Mutations in an antibody Fv against a Bacillota molybdopterin oxidoreductase

The target was a molybdopterin oxidoreductase from Bacillota, or possibly one domain of it: MKELVCIICPRGCHLKISDNMNVSGNFCPRGAKYAIQELTDPKRTLTSTVKIDSKILRVCPVKSLYPIPKNKILEAMKFVNEIHLKAPIKIGEIVLKDLAGTGVPLVTTREIKE

The starting binder was an antibody Fv: VH: EVQLVQSGAEVKKPGASVKVSCKASGYTFTEFFFYWVRQAPGQGLEWIGEILQAIGYINFNEKFKSRATLTVDTSTSTAYLELSSLRSEDTAVYYCARRGLPGYWGQGTLVTVSS VL: DIQMTQSPSSLSASVGDRVTITCKASQNIRYNVAWFQQKPGKAPKGLIYSASLKSSGVPSRFSGSGSGTDFTLTISSLQPEDFATYYCQQYSSTPDTFGQGTKVEIK

Structure prediction before any mutation:
Amino acid sequence: MKELVCIICPRGCHLKISDNMNVSGNFCPRGAKYAIQELTDPKRTLTSTVKIDSKILRVCPVKSLYPIPKNKILEAMKFVNEIHLKAPIKIGEIVLKDLAGTGVPLVTTREIKE
Amino acid sequence: EVQLVQSGAEVKKPGASVKVSCKASGYTFTEFFFYWVRQAPGQGLEWIGEILQAIGYINFNEKFKSRATLTVDTSTSTAYLELSSLRSEDTAVYYCARRGLPGYWGQGTLVTVSS
Amino acid sequence: DIQMTQSPSSLSASVGDRVTITCKASQNIRYNVAWFQQKPGKAPKGLIYSASLKSSGVPSRFSGSGSGTDFTLTISSLQPEDFATYYCQQYSSTPDTFGQGTKVEIK
């Protein structure tokens, strides 16, 4: 019997997962789906900062547009760490079209005008 | 599993339009870049354009911008390339593809433009 | 547009040979390079992404390297099934562009 806390909504349901992957303790179907996903194919949004040439900031915050496989995060960071931007940049600007082969873009989360 | 299945071969006359479909399965296709490439007989690969539907991003090779349209139908998970004002130089195999690993490509659609 | 220049345009090699194909970008594209294999009458097949990341199911004899402007695809021990045309593609800036291709023939 494995246990975890659902993070899908503020309820924070205490989930129990049997050895045959039956889920209990969830309030809604999304909690059961979350439990299965977390045990079989966990995904996380990559968030980081990259270097930028600008008048006001030395780094620019970035994120993966969607969650990527958890086991790809460390490898993806190797590519993210090589990025060097130059102002101006817009919020949501695509910095990489394909983050480390995941098919997911890396985007900026802040505008930096100068 | 991810699959991209394209519509069948087309024969068109100069000046006509063609609309090639690409049906996707096995992933949330509106959340990834989806792009089109063509290959004329005996030639290399030429990128036409791309769409990322979830954020409304569409971009084209300038060569095609005035004649090409990229659309999606989210209810059927199908992407479309429409190319108008066809010329004989547009005779090619047209491919759809998704960015990422593993690289997924459709089987190709032969479009022949002849009088 | 970023120009991708492949070298050589064709080559002929024996089974077991080490084959190296190069691709040079007209400007810095960091790691934003993919390599494709295309057999006659077939769609291209993705081999390498991000200059060095191997697609699933691709044999260990294939590898990619490079960054910035100079990129290499290597086949460490050529096999008969490796007869194909190979393309590099940059996806750093729009439009994506492909190298002109390298035809590999097995003696």

The site consisted mostly of target loops, at L65 and Y66 and along the stretch from I94 to P105, together with a helical face carrying E75, F79 and E82. The heavy chain covered the loops, with its CDR-H3 backbone hydrogen-bonded to target D98 and G101, while light-chain CDR-L1 and CDR-L2 lay against the helix. Target K97 reached between the chains, forming salt bridges with heavy-chain E50 and light-chain D96.

All structures and binding outcomes here were computed, and none has been checked by experiment. Numbering is sequential along each chain and follows no antibody convention. Each candidate was made from, and compared with, the best design so far, called the reference.

1. The first candidate was light-chain L53I, in CDR-L2, where the leucine rested against target E75, F79 and A100. When it came to predicted binding, this mutation left things where they were, and the starting design remained the reference. Isoleucine met the same residues, so the patch seemed indifferent to where an aliphatic side chain branched.

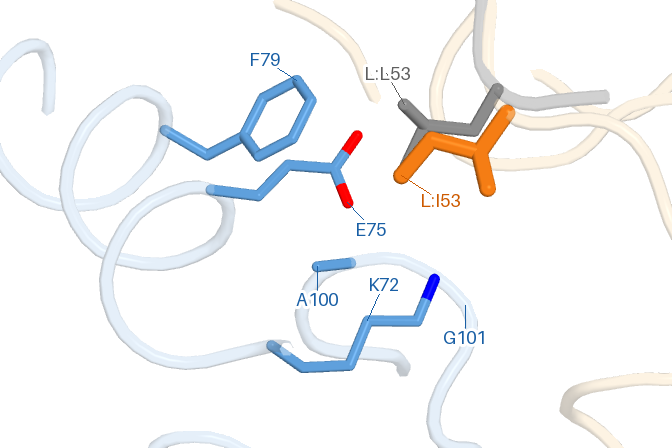
Light-chain L53I, with the old side chain in gray, the new one in orange and target K72, E75, F79, A100 and G101 in blue. The close-ups each come from a single predicted structure, whose polar contacts are dashed; the text goes by what most predictions agree on, which may be fewer bonds.

2. Heavy-chain G100D put a side chain on the CDR-H3 glycine whose backbone hydrogen-bonded to target D98. Taken alone, this candidate was predicted to bind less tightly than the reference, and it was dropped. The aspartate only grazed target G101, T102 and G103, and the bond to D98 was gone. Neighboring heavy-chain L101 also lost its backbone hydrogen bond and packing with target G101, although heavy-chain I55 gained contact with target I94. The loop probably lay too close to the target to fit a side chain, especially a carboxylate near the acidic D98.

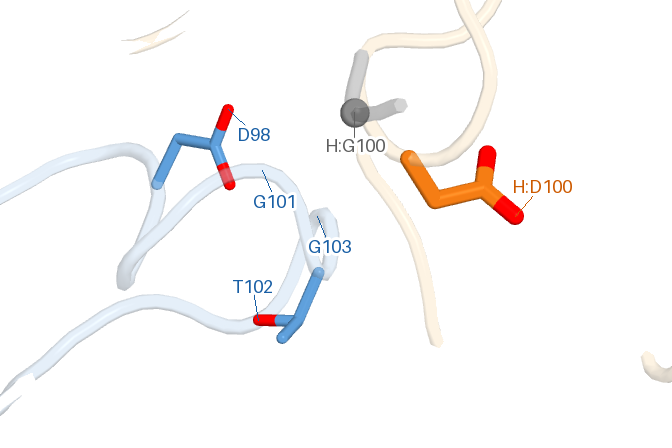
Heavy-chain G100D beside target D98, G101, T102 and G103.

3. Light-chain Y31I replaced a CDR-L1 tyrosine that lay against target F79 and E82. The prediction was that it weakened binding, so the tyrosine stayed. Isoleucine still touched F79 but no longer met E82, and an added contact between heavy-chain I55 and target I94 did not make up the difference. The likely trouble was that a purely hydrocarbon side chain had little to offer the glutamate.

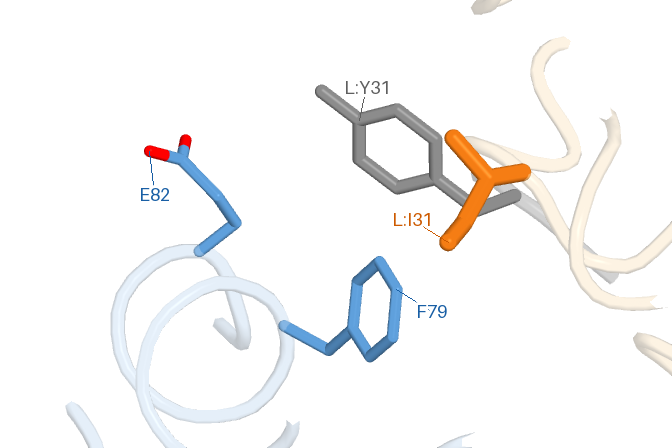
Light-chain Y31I with target F79 and E82.

4. Light-chain N32W enlarged a CDR-L1 asparagine that only brushed target L96. Binding was modelled, the mutation hurt it, and the candidate was set aside. Yet the tryptophan packed against target F79 and L96, while light-chain Y49 gained hydrogen bonds to target K72 and the backbone of A100, along with packing against A100. These contacts do not explain the loss, though fitting in so large a ring may have carried a cost of its own.

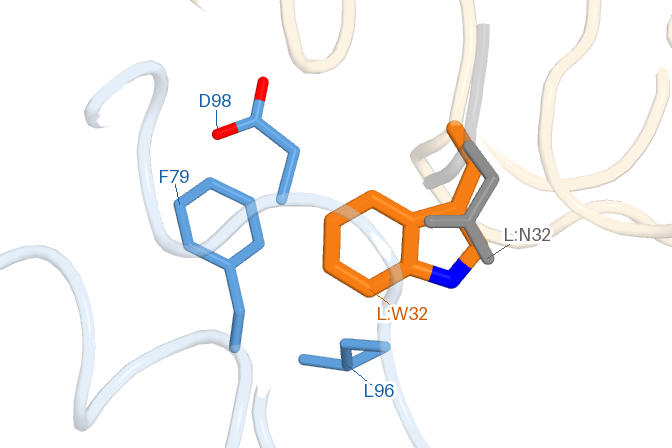
Light-chain N32W near target F79, L96 and D98.

5. Heavy-chain F32Y added a hydroxyl to the CDR-H1 ring that sat against target G103. The candidate kept its predicted affinity, and the reference was unchanged. Tyrosine made the same contact, and elsewhere light-chain Y91 came up against target D98. The ring presumably did the same job in either residue, since the hydroxyl found no hydrogen-bonding partner on the target.

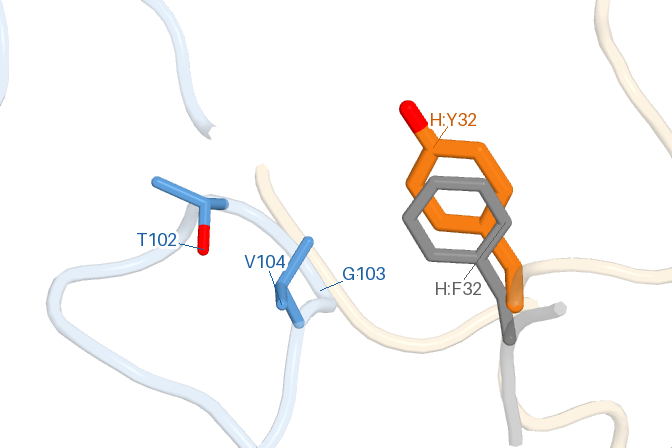
Heavy-chain F32Y with target T102, G103 and V104.

6. Heavy-chain A54M lengthened a CDR-H2 alanine that was just within reach of target Y66. The computed verdict was that it made no real difference, and it was not carried forward. Methionine did make fuller contact with Y66. Perhaps the cost of ordering a flexible side chain offset what it gained against the ring.

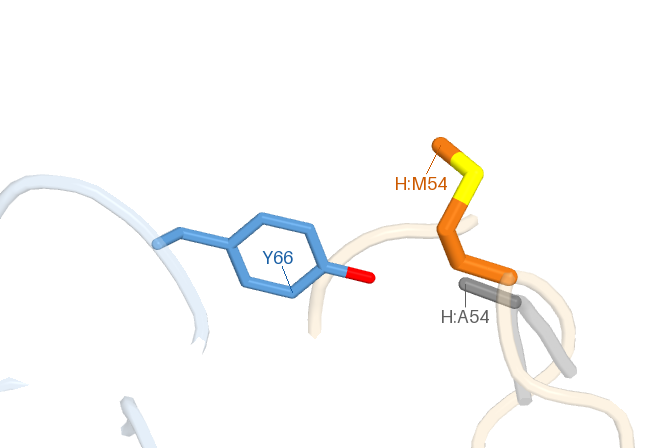
Heavy-chain A54M beside target Y66.

7. Heavy-chain L52I altered a CDR-H2 leucine in glancing contact with target L65 and P105. As for predicted binding, it stayed about where it was, and the leucine was retained. Isoleucine skimmed those residues and target Y66 as well, while heavy-chain F32 lost its contact with target G103. Neither isomer packed closely, which may be why exchanging them mattered little.

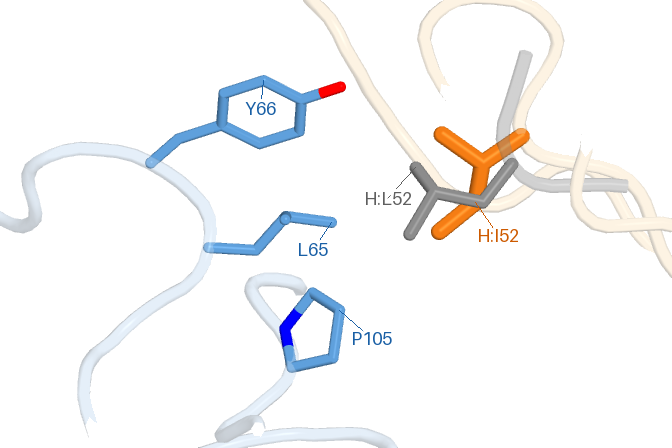
Heavy-chain L52I, with the old binder laid onto the new pose, near target L65, Y66 and P105.

8. Light-chain L53F put an aromatic ring in place of the leucine touching target E75, F79 and A100. On its own, this candidate was expected to bind about as tightly as the reference, which it did not replace. Phenylalanine kept E75 and F79 but gave up A100. With leucine, isoleucine and phenylalanine all faring alike, this part of the helix appeared to accept hydrophobic cover of various shapes.

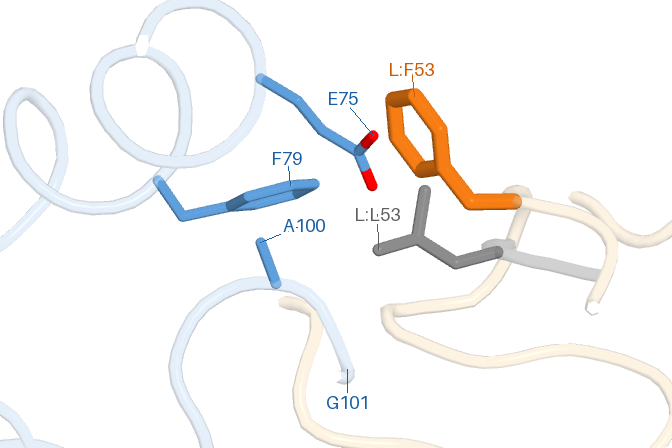
Light-chain L53F with target E75, F79, A100 and G101.

9. Light-chain Y31S exchanged the tyrosine lying against target F79 and E82 for a small polar residue. The prediction was that it strengthened binding, and this candidate became the reference. Serine kept the F79 contact and hydrogen-bonded to E82 through both its side chain and its backbone, while light-chain R30 now also packed against E82. The short side chain probably let CDR-L1 approach closely enough to bond with the glutamate. That would fit the whole series, since isoleucine lost E82, tyrosine leaned on it and serine hydrogen-bonded to it.

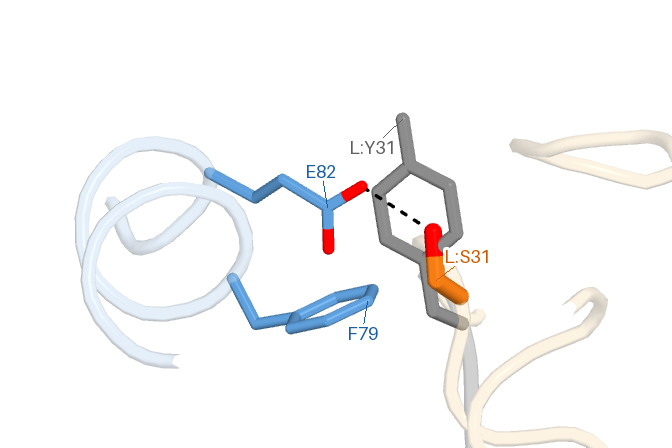
Light-chain Y31S beside target F79 and E82.

10. Heavy-chain Y57A, made with light-chain S31 now in place, removed the CDR-H2 ring that rested on target I94. When binding was computed, the mutation neither helped nor hurt, and the reference kept its tyrosine. Alanine had no persistent contact with the target. The ring thus seemed dispensable, possibly because heavy-chain F33 also covered I94.

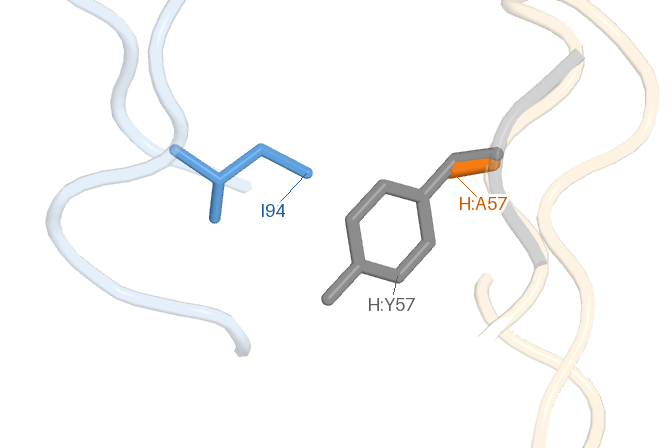
Heavy-chain Y57A near target I94.

11. Light-chain R30Y replaced the CDR-L1 arginine that, in the reference, lay along target E82 and I83. The candidate gained predicted affinity and became the new reference, carrying light-chain R30Y/Y31S. Tyrosine preserved that packing and added a hydrogen bond to the backbone of target H84, in a strand. The arginine had formed no salt bridge with E82, so its charge was probably no great loss, and a stiffer ring could cover the same surface while presenting a hydroxyl to the main chain.

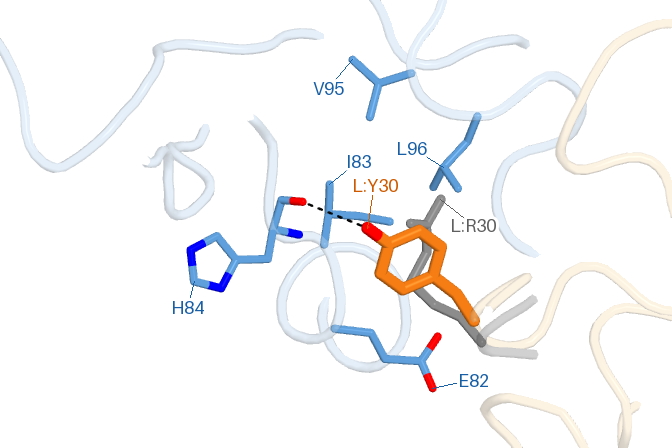
Light-chain R30Y with target E82, I83, H84, V95 and L96.

12. Light-chain N32Q added a methylene to the asparagine that lightly touched target L96. The computed effect on binding was inconsequential, and the mutation was not adopted. Glutamine reached far enough to pack against L96. As with tryptophan, closer contact brought no benefit, suggesting that there was little to gain from L96 at this position.

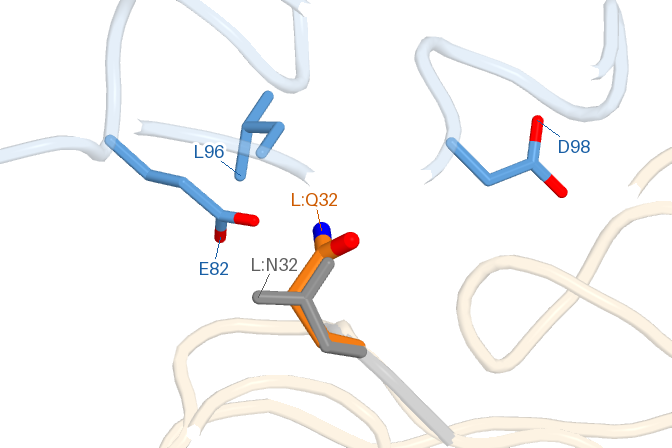
Light-chain N32Q near target E82, L96 and D98.

13. Heavy-chain L101V shortened the CDR-H3 leucine that lay against target G101 and shared a main-chain hydrogen bond with it. Here predicted binding stayed much as it was, and the reference stood. Valine preserved both the bond and the packing. The interaction likely depended more on the position of the backbone than on the length of the side chain.

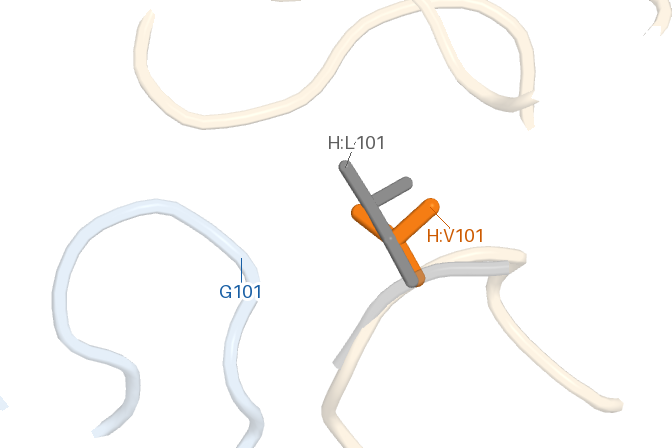
Heavy-chain L101V beside target G101.

14. Light-chain N32S trimmed the asparagine at the edge of target L96. Taken alone, it was predicted to bind about as tightly as the reference, so asparagine remained. Serine made the same faint contact. The position appeared to tolerate small and medium polar residues equally, with only the bulky tryptophan doing worse.

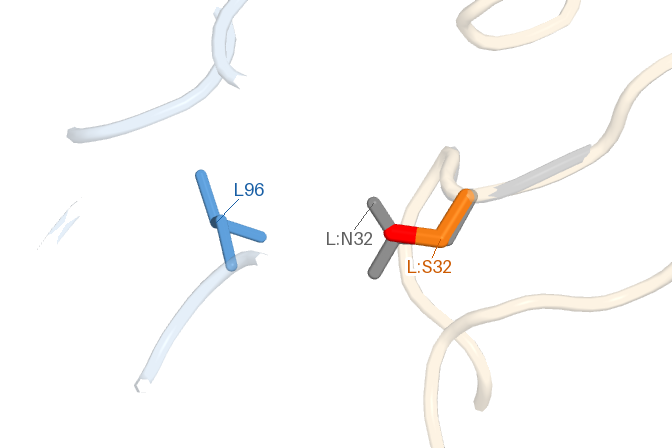
Light-chain N32S with target L96.

15. Heavy-chain E31S took the charge off a CDR-H1 residue resting against target Y66. The prediction was that it left binding essentially unchanged, and it was not kept. Serine still met Y66, so that contact apparently needed neither the length nor the charge of glutamate. The hydrogen bond from heavy-chain G100 to target D98 also disappeared without evident penalty, which suggests that heavy-chain G100D had suffered from more than the loss of that bond.

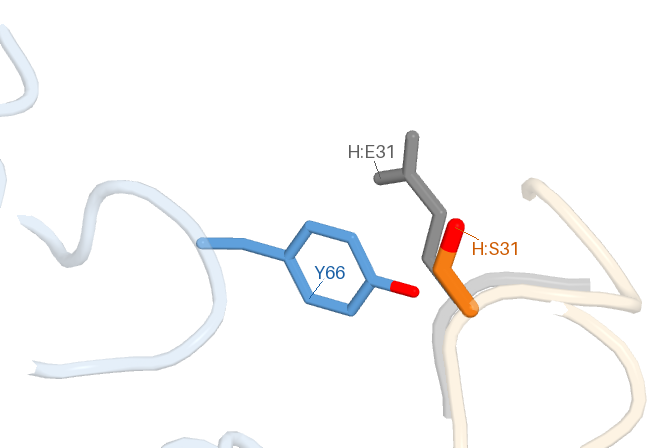
Heavy-chain E31S beside target Y66.

The best design overall was light-chain R30Y/Y31S, with the heavy chain unchanged. It was predicted to bind far better than the starting Fv, and its interface was modelled with confidence.

Its sequence was: VH: EVQLVQSGAEVKKPGASVKVSCKASGYTFTEFFFYWVRQAPGQGLEWIGEILQAIGYINFNEKFKSRATLTVDTSTSTAYLELSSLRSEDTAVYYCARRGLPGYWGQGTLVTVSS VL: DIQMTQSPSSLSASVGDRVTITCKASQNIYSNVAWFQQKPGKAPKGLIYSASLKSSGVPSRFSGSGSGTDFTLTISSLQPEDFATYYCQQYSSTPDTFGQGTKVEIK

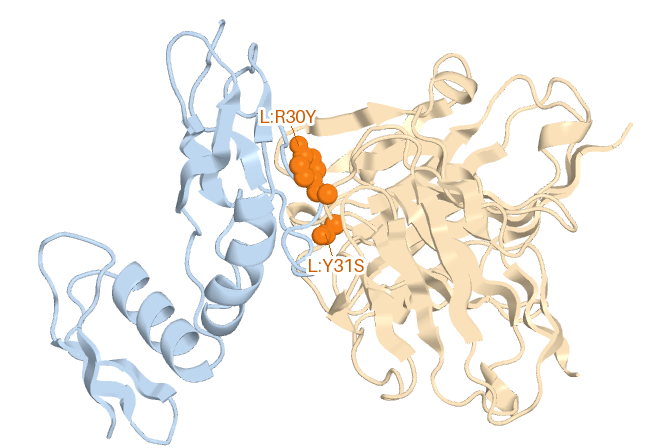
The whole final complex, with the target in pale blue, the binder in pale orange and the side chains of light-chain R30Y/Y31S as orange spheres.

Against this target, the predictions favored a CDR-L1 that hydrogen-bonded to the segment from target E82 to H84. That meant a small polar serine at light-chain 31, bonding to E82 while still touching F79, and alongside it a tyrosine at light-chain 30, covering E82 and I83 and reaching the H84 backbone. They also favored keeping glycine at heavy-chain 100, with leucine or valine at heavy-chain 101 holding its backbone against target G101. Around target K97, the acidic heavy-chain E50 and light-chain D96, the hydrogen-bonding light-chain T94 and the aromatic heavy-chain F33 all remained in the final interface, but they were never mutated, so their importance is inferred from the structure alone.

Each hydrophobic residue tried at light-chain 53 served equally well, and the mutations at heavy-chain 31, 32, 52, 54 and 57 made little difference. The predictions argued against aspartate at heavy-chain 100, tryptophan at light-chain 32, and a nonpolar side chain such as isoleucine at light-chain 31 that let go of target E82.